Computational notebook: a 65-residue minibinder against the ribonuclease P protein component of Verrucomicrobiae

The target was the ribonuclease P protein component from Verrucomicrobiae, possibly one domain of it.

Target sequence: MPAEPKGSLGLPASRRIKQSREFARIKSGGRRLTLGCLILNWSLGPEPRPPRLGVIVSRKVGCAVVRNRAKRLLRESFRLNQARLPASLRLVLVARASIASKDFVQVERDFMTALRQARLLTEPTQA
Starting binder sequence: QEEEFYDYDPDDDELEEYLERIDELADELDRARRISKRRAAEVERELNKVANEMFAALEKLAEEQ

Structure prediction before any mutation:
């Protein structure tokens, strides 16, 4: 894999720089909570931005079809509930192997329970 | 509304080693919580260490791309 980005035709450098800064923020000042089928990793930035999500699903969860389904369930949980999240939130969800056997209702319940325990649920924002 | 900022691709064996270890520690944490707060804290400390190493690796990968 090339170490350098190719001009504007490949991945834009601004997107990669943003990702690096987000990972560093989670590493240095982030919080973590393990609950149910997922591990929440998050940080709150100083800048007023919409909440943002990263999703990590390892090969241990299953084959590509199983992993893609897990990604979709986590993305949908976030999308449906993002109005209740702090504006500066940066959130990385790591799927645990048990997600492979859960349906959306079960995954969303784990997600919301974890957010509540992390004290990340706020009043809905009319953004 | 903003879309996700990262969609992990599992082709990186080093990151997969971190993720496998994290999954093992998460399972151990669930078991440790049934034993004692002290044991759970020990496991959680190790989980946090490995997770921080993984995010450092992700940070480097994002910088290189």

Every structure and every effect on binding below came out of a prediction model; they are presumably reasonable guesses, and none was measured.

1. Basically, E4Q + F55P + Q65I was predicted to push binding far downward from the start, which stayed the best design so far. In the binder, E4 lay in the first loop, lightly touching target R52 and L53. F55, midway along helix 2, packed against target F23, I26, K27, N41 and V92, and Q65 at the C-terminus rested on target R16. The model could not place the variant reliably, so there were no new contacts to compare. P55 may have hurt most, since it lacks an aromatic ring and proline fits poorly inside a helix, but the substitutions were not separated.

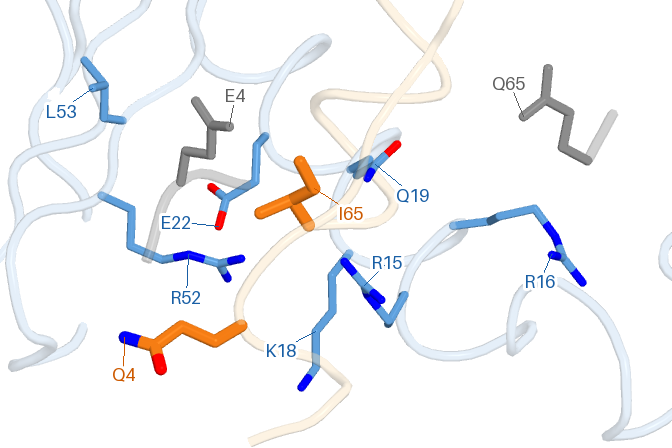
Close-up of E4Q and Q65I, the variant laid onto the earlier design's pose, with old side chains gray, new ones orange and target residues R15, R16, K18, Q19, E22, R52 and L53 blue. The close-ups each come from a single predicted structure, whose polar contacts are dashed; the description keeps to bonds found in a majority of the models.

2. Curator note: with E3P + F5V + P10F in place, the binder plausibly bound the target better, by prediction, and all three substitutions were carried forward. E3, in the first loop, gave up a salt bridge with target R79, while P3 packed on F78 and Q82. In strand 1, F5 had packed on target L53; V5 kept that contact and added R75 and F78. In the loop before helix 1, P10 had only grazed V57 and R59, whereas F10 packed on L9. Binder D7 also settled on K71, and E63 on S20. The added nonpolar contact probably helped, though no single substitution can be credited.

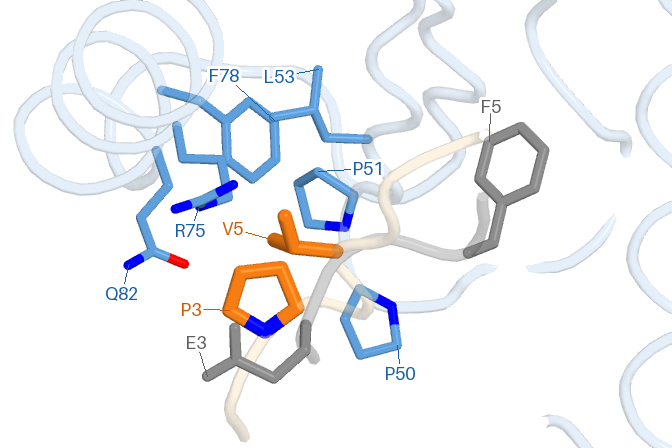
Close-up of E3P and F5V, the old binder laid onto the new pose, with target residues P50, P51, L53, R75, F78 and Q82.

3. When D23E + F55I + A62Q went into the binder, predicted affinity for the target fell sharply, and the substitutions were dropped. In helix 1, D23 had formed a salt bridge with target K60 and an H-bond to the backbone of A97; E23 kept only the second and packed on R96. In helix 2, I55 held on to F23 alone, and Q62 lost A62's packing on Q19, S20 and F23. Binder E4 also lost its salt bridge with K18, Y8 its packing on Q19, and N48 its H-bond to R32. A likely factor was that isoleucine, smaller and not aromatic, filled less of the space F55 had occupied.

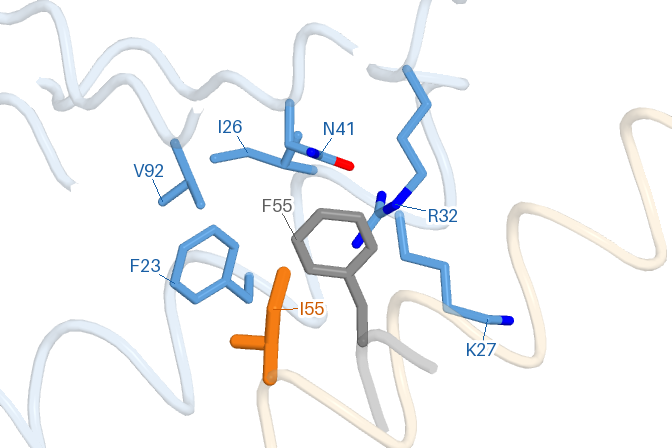
Close-up of F55I with target residues F23, I26, K27, R32, N41 and V92.

4. The D13L + E16A + E24I variant was predicted to be a much weaker binder than the best design so far, which stood unchanged. All three positions are in helix 1. D13 and E16 had both formed salt bridges with target R59, and E16 had also packed on S58 and R59 and H-bonded to the backbone of R59. L13 and A16 made no steady contact, nor did I24, where E24 had only brushed K60. D23 lost its H-bond to A97 as well. Uncharged side chains could not pair with R59, which probably explains much of the drop.

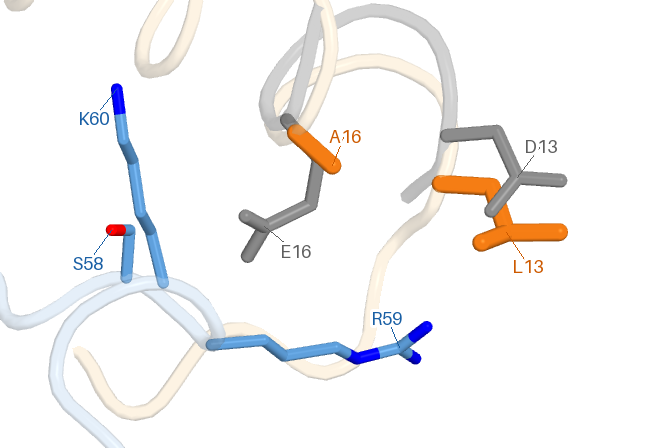
Close-up of D13L and E16A with target residues S58, R59 and K60.

5. With D7W + A26Q + N48Q in place, the binder was predicted to fall far short of the best design so far, so none was kept. In strand 1, D7 had packed on target K71 and formed a salt bridge with R75; W7 packed on both but lost the salt bridge. In helix 1, A26 had packed on R96 and H-bonded to it through its backbone, while Q26 turned to T34 and I39. Q48, in helix 2, kept N48's H-bond to R32. D23 lost its H-bond to A97. The neutral tryptophan's inability to pair with R75 was a plausible cost, alongside the changes at position 26.

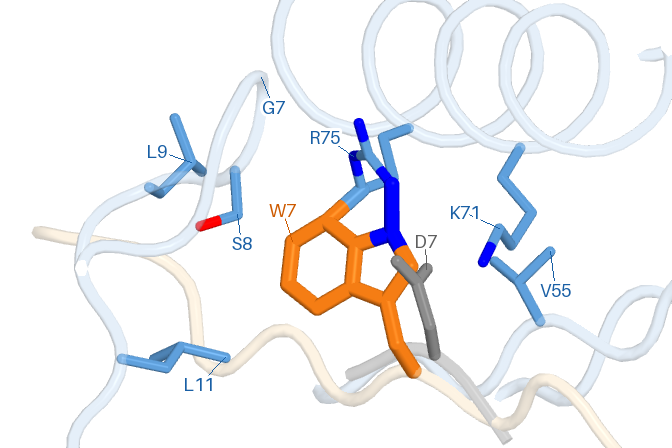
Close-up of D7W with target residues G7, S8, L9, L11, V55, K71 and R75.

6. Basically, V5F + D23N + A62I was predicted to push binding downward, by a plain rather than a large margin, and it was set aside. F5 packed only on target R75, losing V5's contacts with L53 and F78. N23 kept the H-bond to the backbone of A97 but not the salt bridge with K60, as expected of a neutral side chain. I62 kept S20 and F23 but lost Q19. Elsewhere, E4 lost its salt bridge with K18, and E59 and E63 lost their H-bonds to S20.

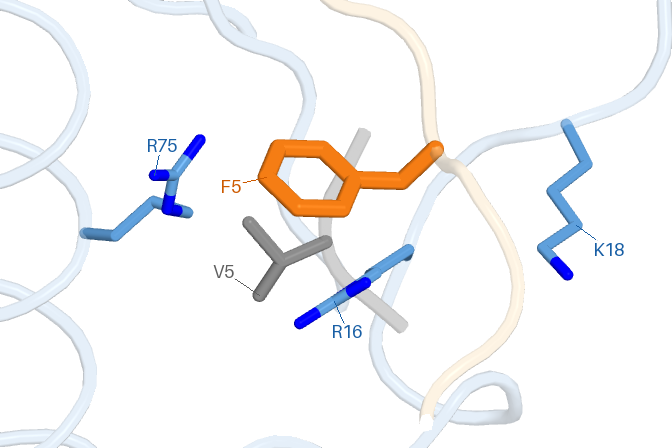
Close-up of V5F, the old binder laid onto the new pose, with target residues R16, K18 and R75.

7. Curator note: with F10P + D30E + A56D in place, the binder plausibly bound the target much worse, by prediction, and F10 was retained. P10 left target L9 and only skimmed R59. E30, in helix 1, preserved D30's salt bridge with R96, and D56, in helix 2, lay as lightly against K27 as A56 had. D23 gained a salt bridge with R96 and F55 packed on R32, but Y8 lost Q19 and G54, and N48 lost R32. Losing the large aromatic side chain beside L9 may have mattered, though the contacts do not prove it.

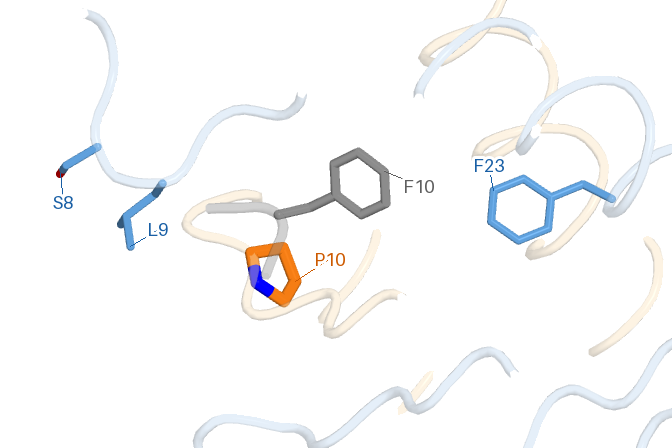
Close-up of F10P with target residues S8, L9 and F23.

8. When V5D + D23F + Q65A went into the binder, predicted affinity for the target fell steeply, and the best design so far was kept. D5 made no steady contact where V5 had packed on target L53, R75 and F78. F23 packed broadly, on S58, K60, V61, A95, R96 and A97, yet lost the salt bridge with K60 and the H-bond to A97. A65 lost Q65's backbone H-bonds with S8 and L9. D9 gained K71, while P3 let go of F78 and Q82, and E4 stopped packing on R52. A charged D5 probably suited the nonpolar L53 and F78 badly.

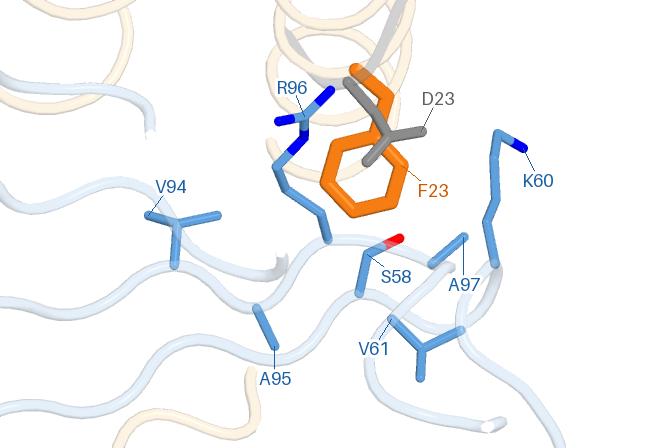
Close-up of D23F with target residues S58, K60, V61, V94, A95, R96 and A97.

9. The D7E + A56G + L58I variant was predicted to be a far weaker binder than the best design so far, and was not adopted. E7 kept the salt bridge with target R75 but no longer packed on K71. In helix 2, G56 touched K27 as lightly as A56 had, and I58 kept F23 but lost I56. E4 lost its salt bridge with K18, and N48 its H-bond to R32. These losses look modest beside so large a predicted drop, so the contacts do not fully explain it.

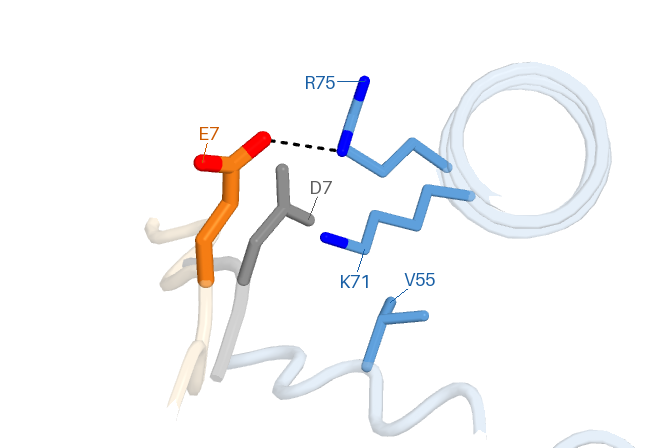
Close-up of D7E with target residues V55, K71 and R75.

10. With Y6W + D11E + D27L in place, the binder was predicted to underperform the best design so far by a wide margin, and Y6 stayed. The whole pose shifted. W6, in strand 1, kept its backbone H-bonds with target L53 and V55 and packed widely, on Q19, E22, F23, L53, G54 and V92. However, E11, in the loop, lost D11's salt bridge with R59, and L27, in helix 1, lost D27's with R96. D7, I22 and D23 found new contacts, while Y8 lost G54 and I56, and L19 lost I56. One likely cost was that neutral L27 could not pair with R96.

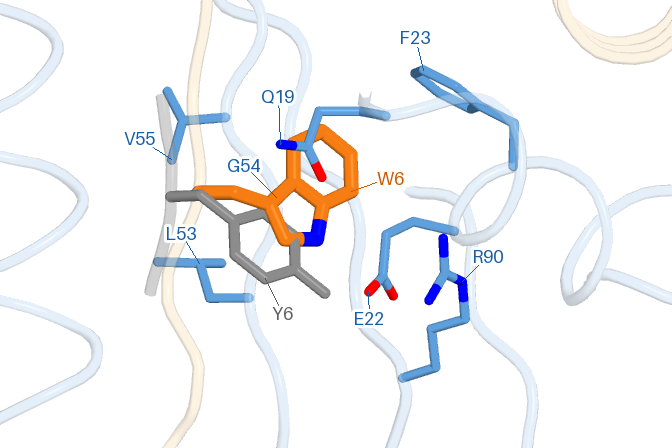
Close-up of Y6W with target residues Q19, E22, F23, L53, G54, V55 and R90.

11. Basically, E16L + L19I + D27G was predicted to push binding far downward, leaving the best design so far in place. L16 packed on target S58 and K60 but lost E16's salt bridge and backbone H-bond at R59. I19, in helix 1, moved from I56 and S58 to V94. G27 made no steady contact, so the salt bridge with R96 went too. Y8 gained L9 and D23 gained a salt bridge with R96, but D23 lost A97, A26 lost its packing on R96, and D30 its salt bridge there. Fewer acids facing these arginines probably weakened the fit.

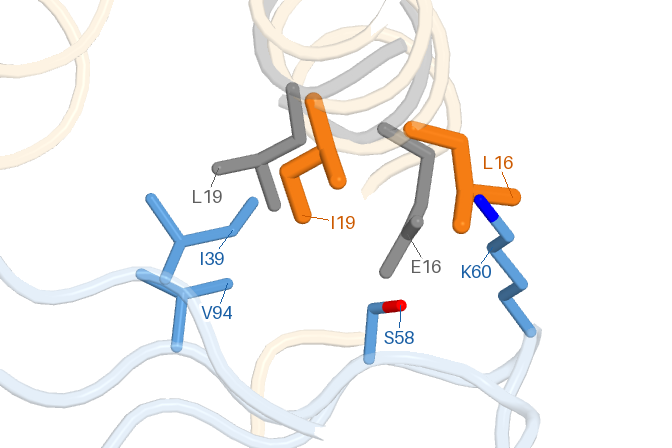
Close-up of E16L and L19I, the old binder laid onto the new pose, with target residues I39, S58, K60 and V94.

12. Curator note: with Y8H + D27M + A51K in place, the binder plausibly bound the target far worse, by prediction, and nothing was carried forward. Y8, in the loop after strand 1, had packed on target Q19, F23, G54 and I56 and shared backbone H-bonds with V55. D27 had its salt bridge with R96, and A51, in helix 2, packed on R32. The variant had no dependable pose, so the new contacts are unknown. K51 would have brought a positive charge towards the positive R32, a plausible source of trouble, but the three substitutions came together.

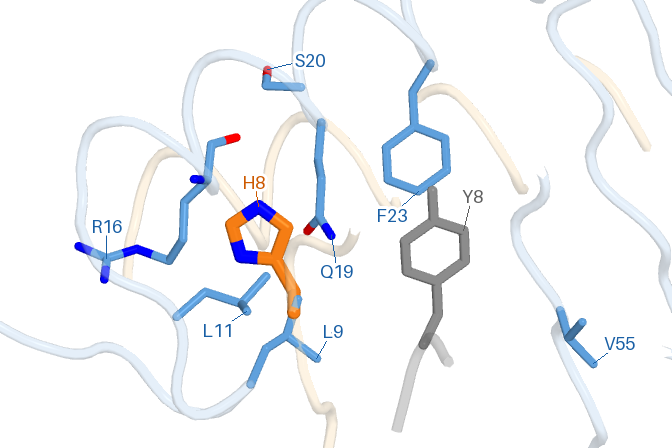
Close-up of Y8H, the variant laid onto the earlier design's pose, with target residues L9, L11, R16, Q19, S20, F23 and V55.

13. When E4Q + E16Y + A62E went into the binder, predicted affinity for the target dropped heavily, and the design reverted. By now E4 formed salt bridges with target K18 and R52, and backbone H-bonds with L53. E16 held R59, and A62 packed on Q19, S20 and F23. Again the model gave no trustworthy placement. Y16 is neutral and could not have kept the salt bridge with R59, which may have contributed.

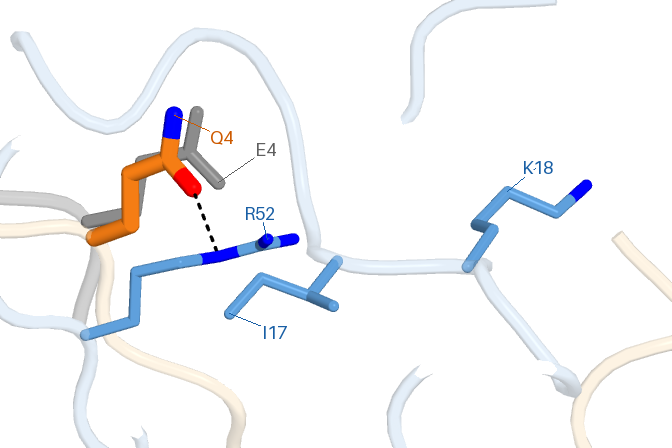
Close-up of E4Q with target residues I17, K18 and R52.

14. The D12E + E16M + D23H variant was predicted to be a much weaker binder than the best design so far, which remained as it was. The pose shifted. E12, in the loop, gained a salt bridge with target R67, where D12 had just grazed R59. M16 packed on R59 without the salt bridge or H-bond. H23 H-bonded to S58 and packed on K60 and R96, losing D23's salt bridge and its H-bond to A97. E4 lost its salt bridges with K18 and R52, and D7 its packing on K71. Fewer charge pairs with the target's basic residues probably outweighed the new contacts.

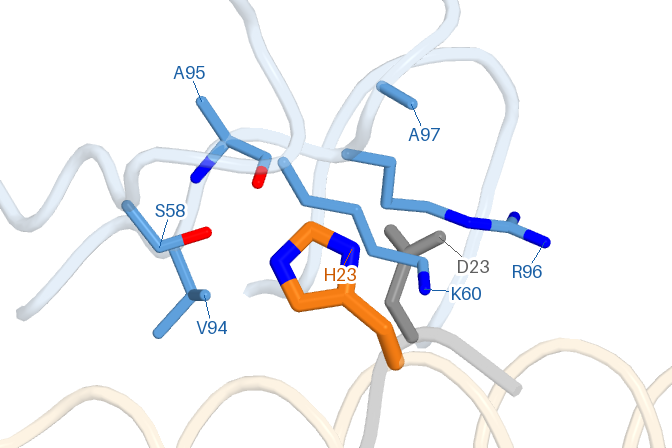
Close-up of D23H with target residues S58, K60, V94, A95, R96 and A97.

15. With V5I + L47K + F55H in place, the binder was predicted to fall well behind the best design so far, and the trio was rejected. V5 had packed on target L53, R75 and F78, and F55 on F23, I26, K27, N41 and V92; L47, in helix 2, had only brushed T34. No reliable pose emerged. H55 is more polar than phenylalanine and probably suited the nonpolar side chains of F23, I26 and V92 less well.

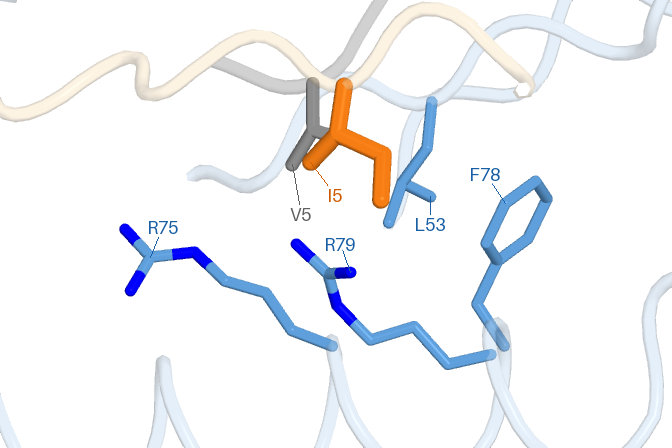
Close-up of V5I with target residues L53, R75, F78 and R79.

16. Basically, E20L + I22N + R33E was predicted to push binding far downward, so the earlier residues stayed. All three are in helix 1. E20 and I22 had touched target K60 and I39 only lightly, and R33 had H-bonded to the backbone of T34. The variant could not be placed with confidence, and such slight earlier contacts do not explain so large a predicted loss.

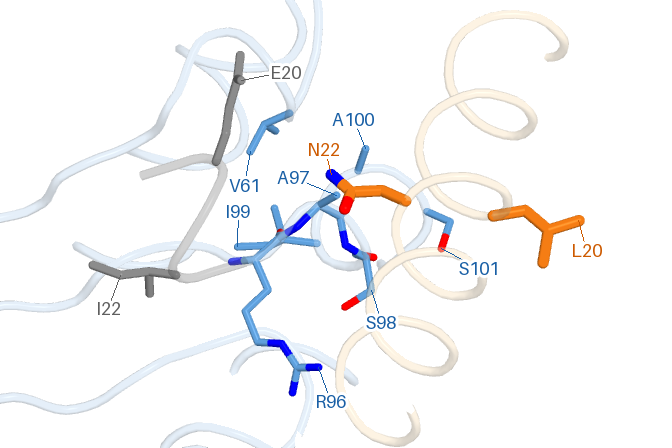
Close-up of E20L and I22N, the variant laid onto the earlier design's pose, with target residues V61, R96, A97, S98, I99, A100 and S101.

17. Curator note: with V5A + D30E + F55S in place, the binder plausibly bound the target much worse, by prediction, and was discarded. V5 had packed on target L53, R75 and F78, D30 had paired with R96, and F55 had packed on F23, I26, K27, N41 and V92. No pose could be trusted. S55, small and polar, could hardly have filled the place of a phenylalanine, which is a likely part of the reason.

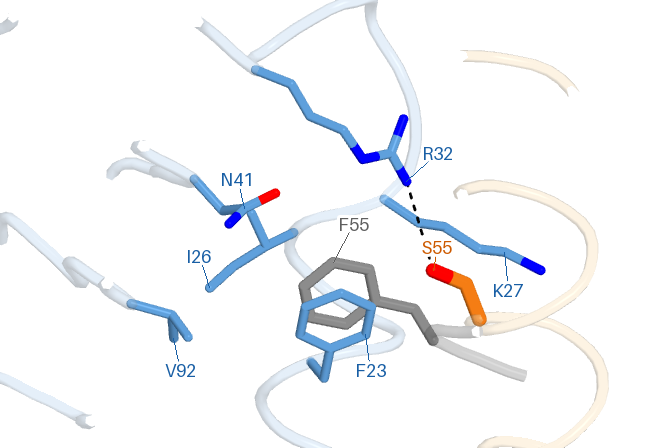
Close-up of F55S with target residues F23, I26, K27, R32, N41 and V92.

18. When P3E + E4R + A51M went into the binder, predicted affinity for the target rose, and all three were carried forward. E3 gave up P3's packing on target F78 and Q82 for a backbone H-bond to R52. R4 lost E4's salt bridges with K18 and R52, but it packed on P50 and R52, H-bonded to Q82 and to the backbone of P51, and kept the backbone H-bonds with L53. M51 packed on I39 and N41 as well as R32. N52 gained K27, L58 gained L9 and E59 gained F23, against the loss of D11's salt bridge with R59, N48's H-bond to R32 and E59's packing on S20. The longer, nonpolar M51 probably helped by covering more of the target, but the substitutions were not tested apart.

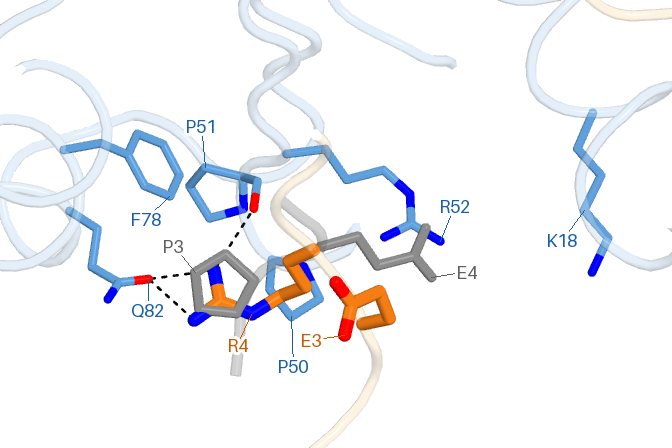
Close-up of P3E and E4R with target residues K18, P50, P51, R52, F78 and Q82.

19. The D13E + A62I + E64A variant was predicted to be about level with the best design so far, so it was not adopted. E13 kept the salt bridge with target R59, as its matching charge would allow. I62 packed on R16, Q19 and F23 but not S20, and A64, near the C-terminus, lost E64's H-bond to S8. M54 gained I56, while Y6 and Y8 lost L11 and D7 lost its packing on R75. Gains and losses may simply have balanced.

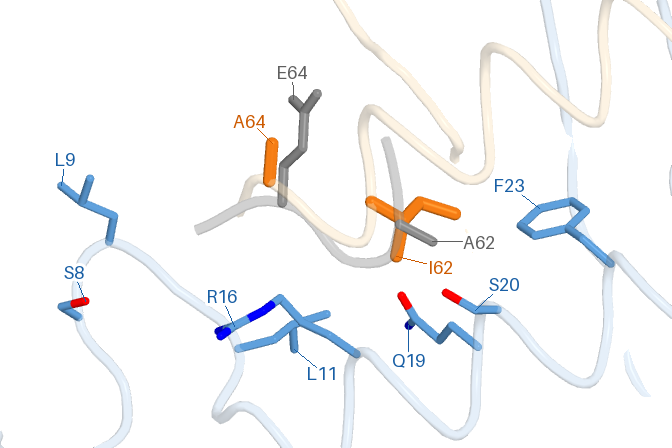
Close-up of A62I and E64A with target residues S8, L9, L11, R16, Q19, S20 and F23.

The best design overall was therefore the one from trial 18, predicted to bind far better than the start. It differs from the start by E4R, F5V, P10F and A51M; position 3 ended as the glutamate it began with.

Final binder sequence: QEERVYDYDFDDDELEEYLERIDELADELDRARRISKRRAAEVERELNKVMNEMFAALEKLAEEQ

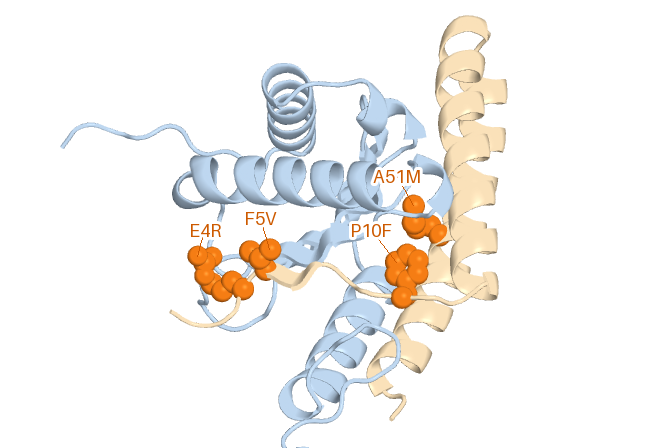
The whole final complex, target pale blue and binder pale orange, with the side chains that differ from the start as orange spheres.

What this target wants from a binder, as far as the predictions go, is acids on helix 1 and nonpolar bulk on helix 2. Target R59, K60 and R96 favor negative partners: E16 for R59, D23 for K60 and the backbone of A97, and D27 for R96. Every replacement tried at these positions came in a losing variant, even D23E. At position 13 either acid looked acceptable, while D13L came in a losing variant. D7, facing R75, also seems worth keeping.

On helix 2, the predictions favor phenylalanine at 55, against F23, I26 and V92; proline, isoleucine, histidine and serine all came in losing variants. Methionine at 51 looks promising beside R32, I39 and N41, and lysine there looks risky. Near the N-terminus, V5 against L53 and F78, Y8 against F23 and I56, and F10 against L9 are the side chains to keep, with arginine at 4 a reasonable choice beside P50 and R52. Best avoided are neutral side chains facing the basic patch, a charge at position 5, and proline within a helix. Since substitutions always came in threes, each of these lessons is a lead to test singly, not a settled rule.